# Interface mutations in a nanobody designed against a SAM-dependent methyltransferase

The starting design was a 125-residue nanobody whose CDR3 lay against a helix and an adjacent strand of a SAM-dependent methyltransferase from Enterobacteriaceae.

Target sequence: MWCEGGEVAFIKKMIEESKGFAKQVMWFTSLVSRGENLPPLYRALTDVGAVKVVKKEMAQGQKQSRFIAWTFMNDEQRRRFVNRQR

Starting nanobody: QVQLQESGGGLVQAGGSLRLSCAASGRTFSTYSMGWFRQAPGKEREFVATISKSGGSTYYTDSVKGRFTISRDNAKNTVYLQMNSLKPDDTAVYYCAASDIDYSYLRREAFVEYWGQGTQVTVSS

Predicted starting complex, target first:
């Protein structure tokens, strides 16, 4: 069942839940269809303690969207994570 | 993809002034929010100032308000930090920072995409 709150509520929940997988998942990603939805999501990312956040703009015809990616691992932790996966 | 090079650091007496520059190379400079961070010996790197992509909006940490001014020249791919009324507590390595994310979020290291190598500022009493 989908309730009012839309994209922001859904992605905020994903961001909040991602903290529990901080050591198991290097990067989390989500598509954000509307740019005005970014401010509350950035606040949520700050609140959960994401250490790196990346935004990439996407274009589909005349429609603009973007994805965000976030991690709880610093550069050294990510490098170690890749080496352990080998 | 973007390389940032700071310059303008040095030794200055308390009460003095310095102007830092950060030259950007690579991709389109005007698409990045820019900022300055600093790291004093034995401390974590901290936010100093940020400026929007157009240069129309700025934000400063409380300890530098009224003394420091961030500006940019998109034609020269350069961001500046004018530092006036310098205090010994301003002694640090100053880093230029860039991100495609809106300038208001560049107050946190998490949102920095590219870093410069840093320039030393030393303020003597």
């Amino acid at each position: 069942m989908w309730c009012e709150g839309g994209e922001v509520a859904f992605i905020k929940k994903m961001i909040e839940e991602s903290k529990g997988f901080a050591k198991q998942v290097m990067w989390f990603t989500s598509l954000v269809s509307r740019g005005e939805n970014l401010p509350p999501l950035y606040r949520a990312l700050t609140d959960v303690g994401a250490v790196k956040v990346v935004k990439k703009e996407m274009a589909q015809g005349q429609k603009q969207s973007r994805f965000i990616a976030w991690t709880f691992m610093n550069d050294e932790q990510r490098r170690r994570f890749v080496n352990r996966q080998r | 993809q973007v390389q940032l090079q700071e310059s303008g650091g040095g030794l200055v007496q308390a009460g003095g002034s310095l102007r830092l520059s950060c030259a950007a190379s690579g991709r389109t400079f005007s698409t990045y929010s820019m900022g300055w961070f600093r790291q004093a010996p034995g401390k974590e790197r901290e936010f100093v100032a940020t400026i929007s992509k157009s240069g129309g909006s700025t934000y400063y940490t409380d300890s530098v308000k009224g003394r420091f001014t961030i500006s940019r020249d998109n034609a020269k791919n350069t961001v500046y930090l004018q530092m006036n009324s310098l205090k010994p507590d301003d002694t640090a390595v100053y880093y230029c920072a860039a991100s495609d994310i809106d300038y208001s979020y560049l107050r946190r290291e998490a949102f920095v995409e590219y870093w410069g190598q840093g320039t030393q500022v030393t303020v003597s009493s």

All structures and outcomes here came from computation, not measurement. Numbering is sequential along each chain, with no antibody scheme, and residues are the nanobody's unless assigned to the target.

In CDR3, I101, Y105 and F111 gathered around target Y42, while R108 met target T46 on the same helix. Along the strand, A110 and D100 made backbone hydrogen bonds to target V53 and K55, respectively.

## Y105S and F111Y

Both original rings rested on target Y42, and F111 also touched target V53. Scoring Y105S with F111Y suggested poorer binding. The variant could not be placed reliably. Losing a ring or burying a new hydroxyl may have been responsible.

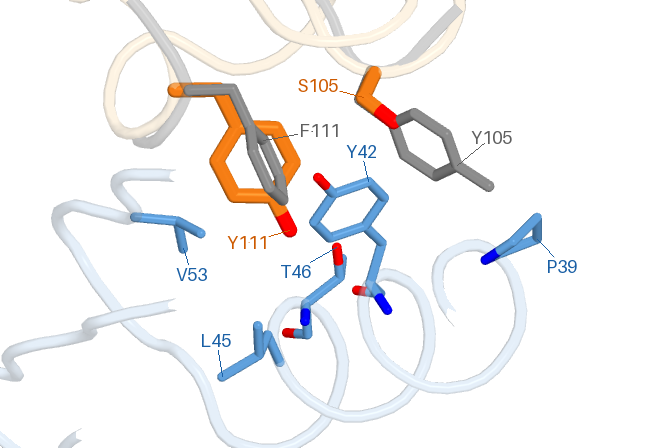
Y105S and F111Y overlaid on the earlier pose near target Y42 and V53, with old side chains gray, new ones orange and target residues blue. Only one of the repeated predictions is pictured each time, with dashes for its possible hydrogen bonds; the text counts only contacts that most of the models share.

## Y105L and E113Y

Y105 leaned on target Y42, whereas E113 only grazed target K52. In the Y105L/E113Y variant, predicted recognition of the target was poorer. No dependable binding mode emerged, and the loss of an aromatic face could not be separated from that of a negative charge.

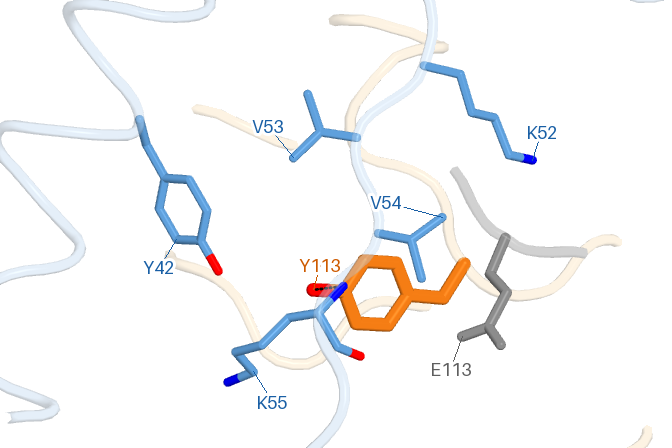
E113Y beside target K52, V53 and V54.

## Y105I and R108N

Y105I replaced a ring touching target Y42. R108N shortened a side chain that lay against target T46 and hydrogen-bonded to it and to the target A50 backbone. Relative to the working design, predicted affinity was lowered. The new contacts were uncertain, but either mutation could have loosened the hold on the helix.

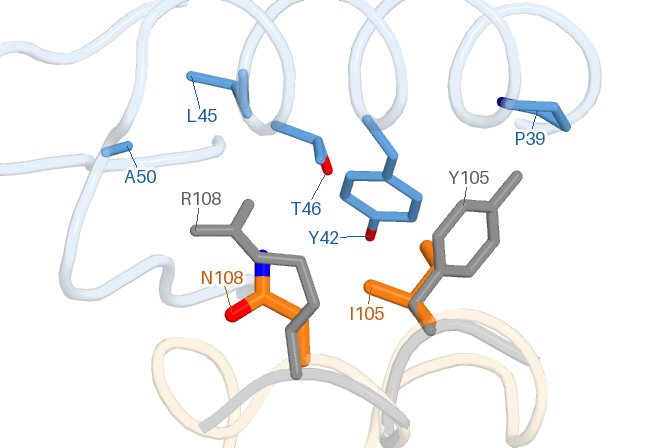
Y105I and R108N overlaid on the earlier pose near target Y42, T46 and A50.

## I101K

I101 made a hydrophobic contact with target Y42. Evaluated alone, I101K hurt predicted binding. Although the variant's position was unresolved, a lysine here would plausibly be repelled by nearby target K55.

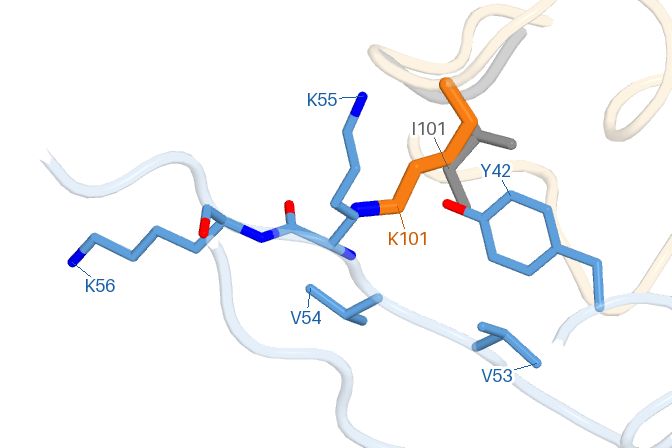
I101K overlaid on the earlier pose near target Y42 and K55.

## Y105R and F111Y

Y105R and F111Y altered both rings flanking target Y42, the latter also adjoining target V53. Modelling indicated a weaker interface. No reliable geometry was obtained, though added charge and polarity may have suited this largely nonpolar patch poorly.

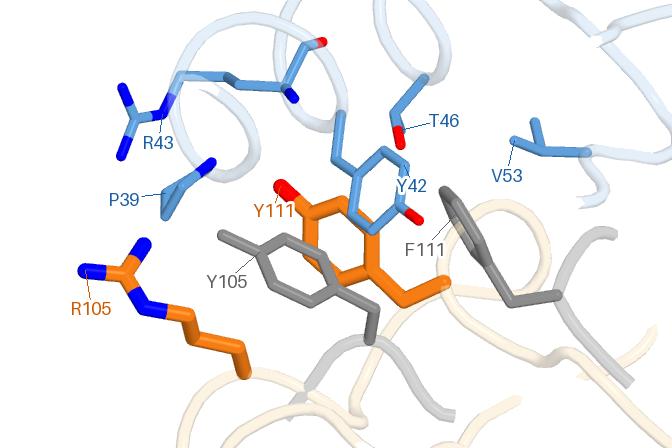
Y105R and F111Y beside target Y42, R43 and V53.

## I101M and F111D

I101 and F111 shared target Y42, with F111 also covering target V53. Scoring I101M with F111D pointed to poorer binding. The complex was poorly defined. Burying aspartate's charge was a plausible cost, but the flexible methionine could also have contributed.

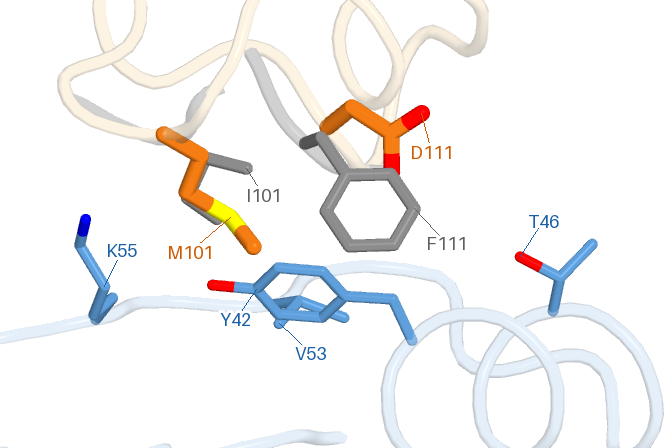
I101M and F111D overlaid on the earlier pose near target Y42 and V53.

## K53E and Y105M

K53, in CDR2, sat near the like charge of target K55, and Y105 contacted target Y42. In the K53E/Y105M variant, computed recognition was poorer. Its contacts could not be assigned. Any relief from repulsion may have been outweighed by losing the ring, although neither mutation was tested alone.

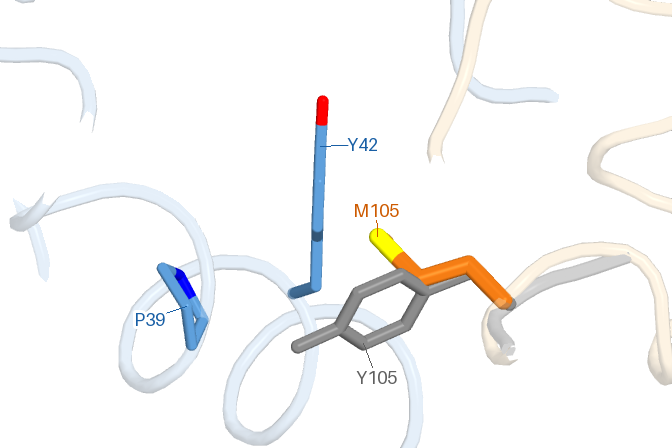
Y105M overlaid on the earlier pose near target P39 and Y42.

## L106P

L106P changed a CDR3 residue with no persistent target contact. Predicted affinity was neither appreciably raised nor lowered, and the mutation was not retained. Proline likewise stayed clear of the target, and R108 lost its hydrogen bond to target T46, suggesting that this bond contributed little.

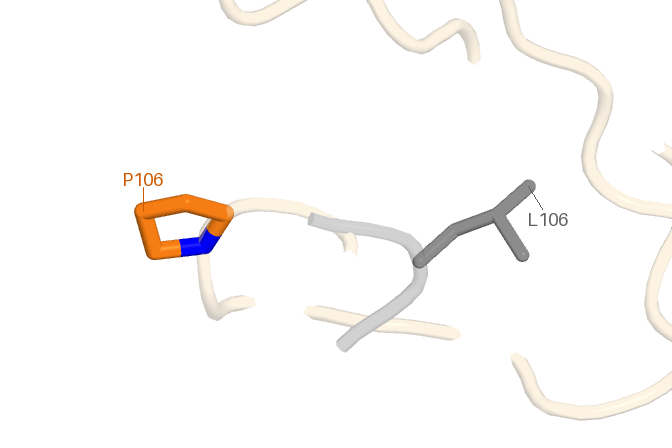
L106P with the old binder overlaid on the new pose and no target residue near enough to draw.

## I101E and S104K

I101 touched target Y42, while its CDR3 neighbor S104 had no consistent partner. Evaluated together, I101E and S104K helped predicted binding and entered the working design.

E101 packed against target Y42 and K55, hydrogen-bonding to the tyrosine and forming a salt bridge with the lysine. K104 made no lasting contact, and the hydrogen bond from R108 to target T46 disappeared. The glutamate's polar contacts offered a likely explanation, but an indirect contribution from K104 could not be excluded.

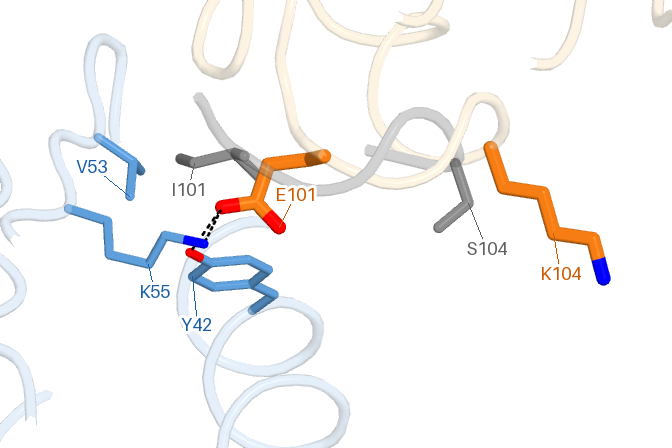
I101E and S104K with target Y42, V53 and K55.

## R108A and F111W

R108 still lay against target T46, and F111 against target Y42 and V53. Modelling indicated that R108A with F111W greatly weakened the interface. No convincing arrangement was found. Alanine may have left a gap, tryptophan may have crowded its site, or both.

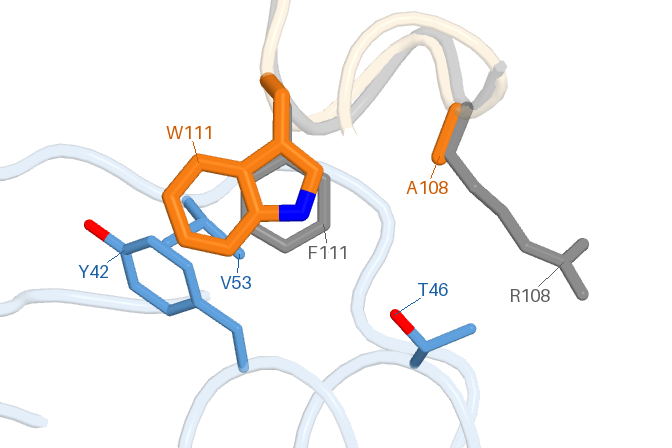
R108A and F111W overlaid on the earlier pose near target Y42, T46 and V53.

## E101Q and Y105L

E101 linked target Y42 and K55, while Y105 adjoined the same tyrosine. Scoring E101Q with Y105L suggested poorer binding. Placement was uncertain, but glutamine cannot form a salt bridge and leucine lacks a flat ring, so either could have mattered.

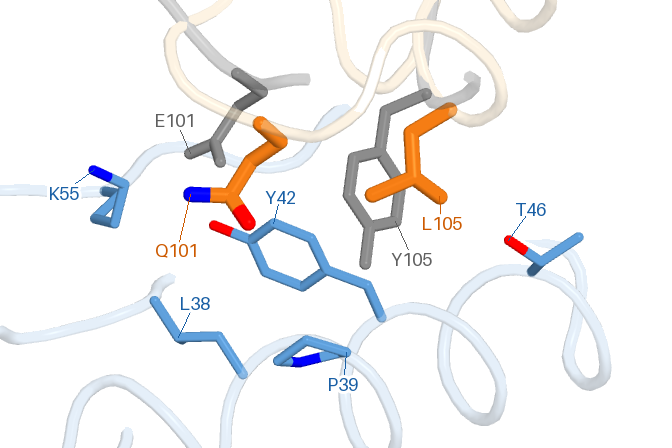
E101Q and Y105L beside target P39, Y42 and K55.

## R108G

R108 contributed packing against target T46. In the R108G variant, predicted recognition was far poorer. No trustworthy pose remained. This single mutation implied that the arginine mattered even without its hydrogen bond to the threonine, perhaps through packing or because glycine made the loop too flexible.

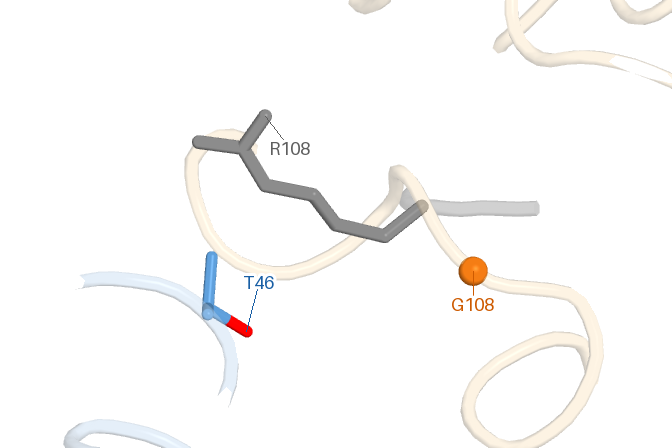
R108G beside target T46.

## D100E

D100E lengthened an acidic residue that by now only brushed target K55. Relative to the working design, predicted affinity was raised, and the mutation was kept. E100 had no stable target contact, so the contacts did not explain the gain.

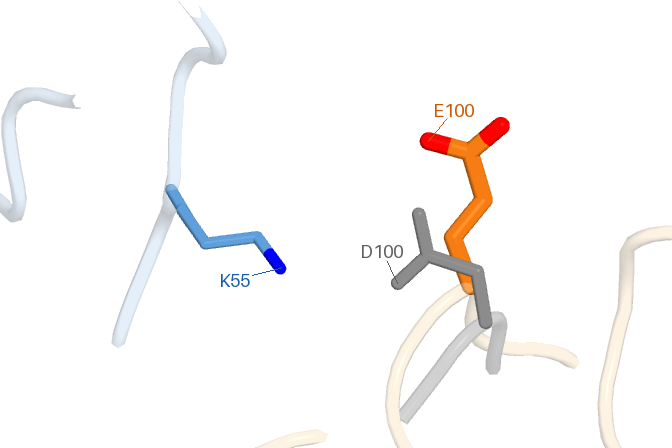
D100E beside target K55.

## E113L

E113 made only glancing contact with target K52. On evaluation, E113L severely hurt predicted binding. The variant had no well-defined pose. So slight a contact hardly accounted for the loss, but the acid may have complemented the lysine-rich target strand.

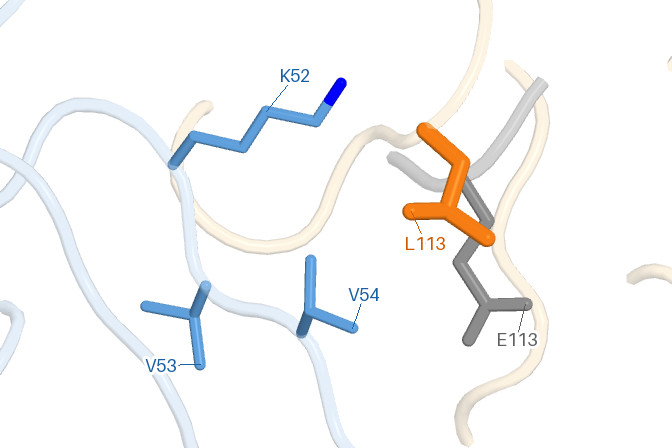
E113L beside target K52, V53 and V54.

## E101D and F111W

E101 bonded to target Y42 and K55, and F111 sat against target Y42 and V53. E101D with F111W left the modelled interface much weaker. The geometry was unresolved. Aspartate might have fallen short of its partners, and tryptophan might have been too bulky.

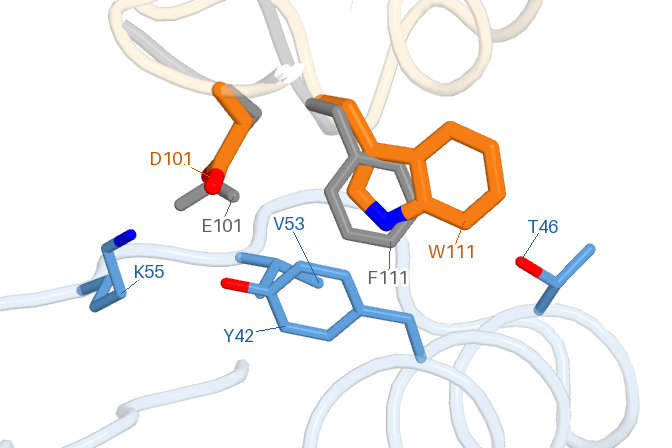
E101D and F111W overlaid on the earlier pose near target Y42, V53 and K55.

## A110L and F111L

A110 nestled against target V51 and K52 and paired with the target V53 backbone, while F111 touched target Y42 and V53. Scoring A110L with F111L suggested far poorer binding. New contacts could not be established. Extra bulk at 110 may have disrupted backbone pairing, while leucine at 111 gave up aromatic packing.

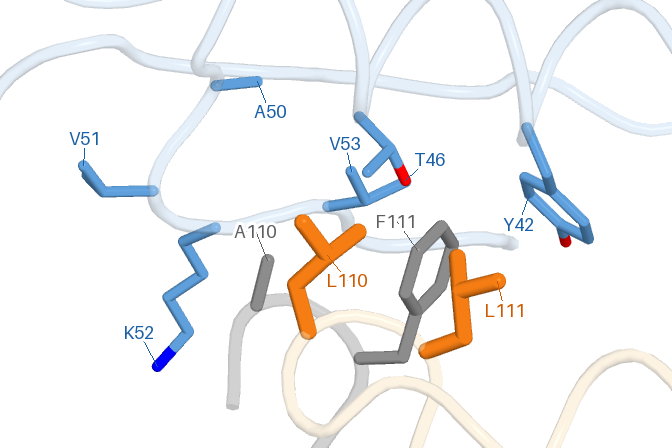
A110L and F111L beside target Y42, V51, K52 and V53.

## E101I and Y105W

E101I restored isoleucine in place of the glutamate bonded to target Y42 and K55, and Y105W enlarged a ring that touched only target Y42. In this variant, predicted recognition was far better, and it became the working design.

W105 spread across target P39, Y42 and R43, while I101 contacted target Y42, V53, V54 and K55. E100 gained a backbone hydrogen bond to target K55 and a salt bridge with target K56. Broader packing and these bonds apparently outweighed the loss of E101's polar contacts, a lost V112 backbone hydrogen bond to target K52, and K53's renewed proximity to target K55. Neither mutation could be credited alone.

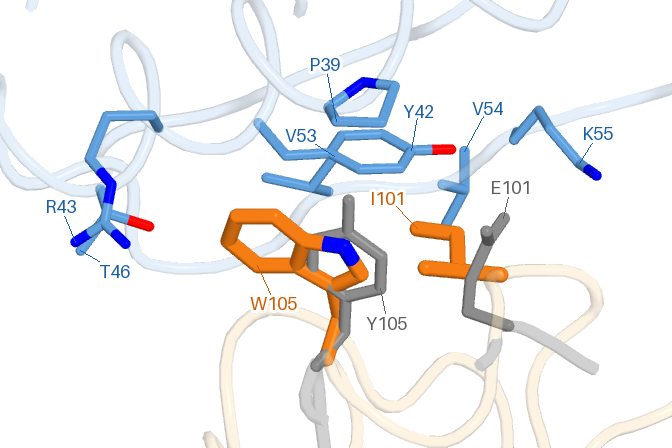
E101I and Y105W beside target P39, Y42, R43 and V53 to K55.

## The final design and the target's preferences

The best design carried D100E, S104K and Y105W. Its interface was modelled with confidence, and its predicted binding was far better than that of the starting design.

Final sequence: QVQLQESGGGLVQAGGSLRLSCAASGRTFSTYSMGWFRQAPGKEREFVATISKSGGSTYYTDSVKGRFTISRDNAKNTVYLQMNSLKPDDTAVYYCAASEIDYKWLRREAFVEYWGQGTQVTVSS

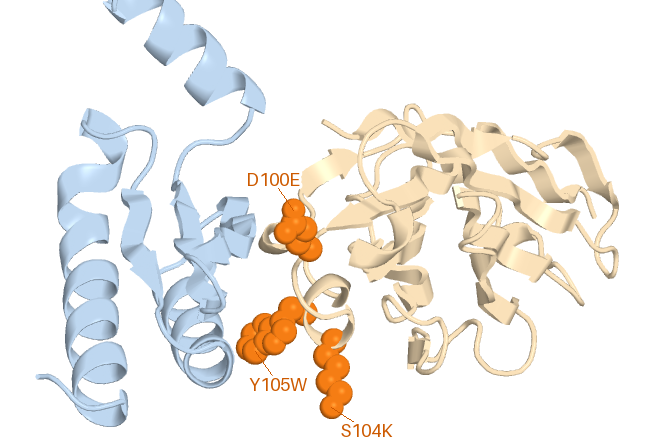
The final complex, with the target pale blue, the binder pale orange and side chains differing from the start as orange spheres.

The predictions favored a CDR3 that enclosed target Y42 while following the neighboring strand. Around the helix, this meant a large aromatic at 105, phenylalanine at 111 and arginine at 108 against target T46. Position 101 accommodated isoleucine for packing or glutamate for polar bonds. Along the strand, the favored design kept a small alanine at 110, paired with the target V53 backbone, and glutamates at 100 and 113, both ultimately salt-bridged to target K56.

The clearest changes to avoid were lysine at 101, glycine at 108 and leucine at 113, each unfavorable alone. The predictions also disfavored every variant with a nonaromatic residue at 105 or a replacement for F111, although that evidence came entirely from paired mutations.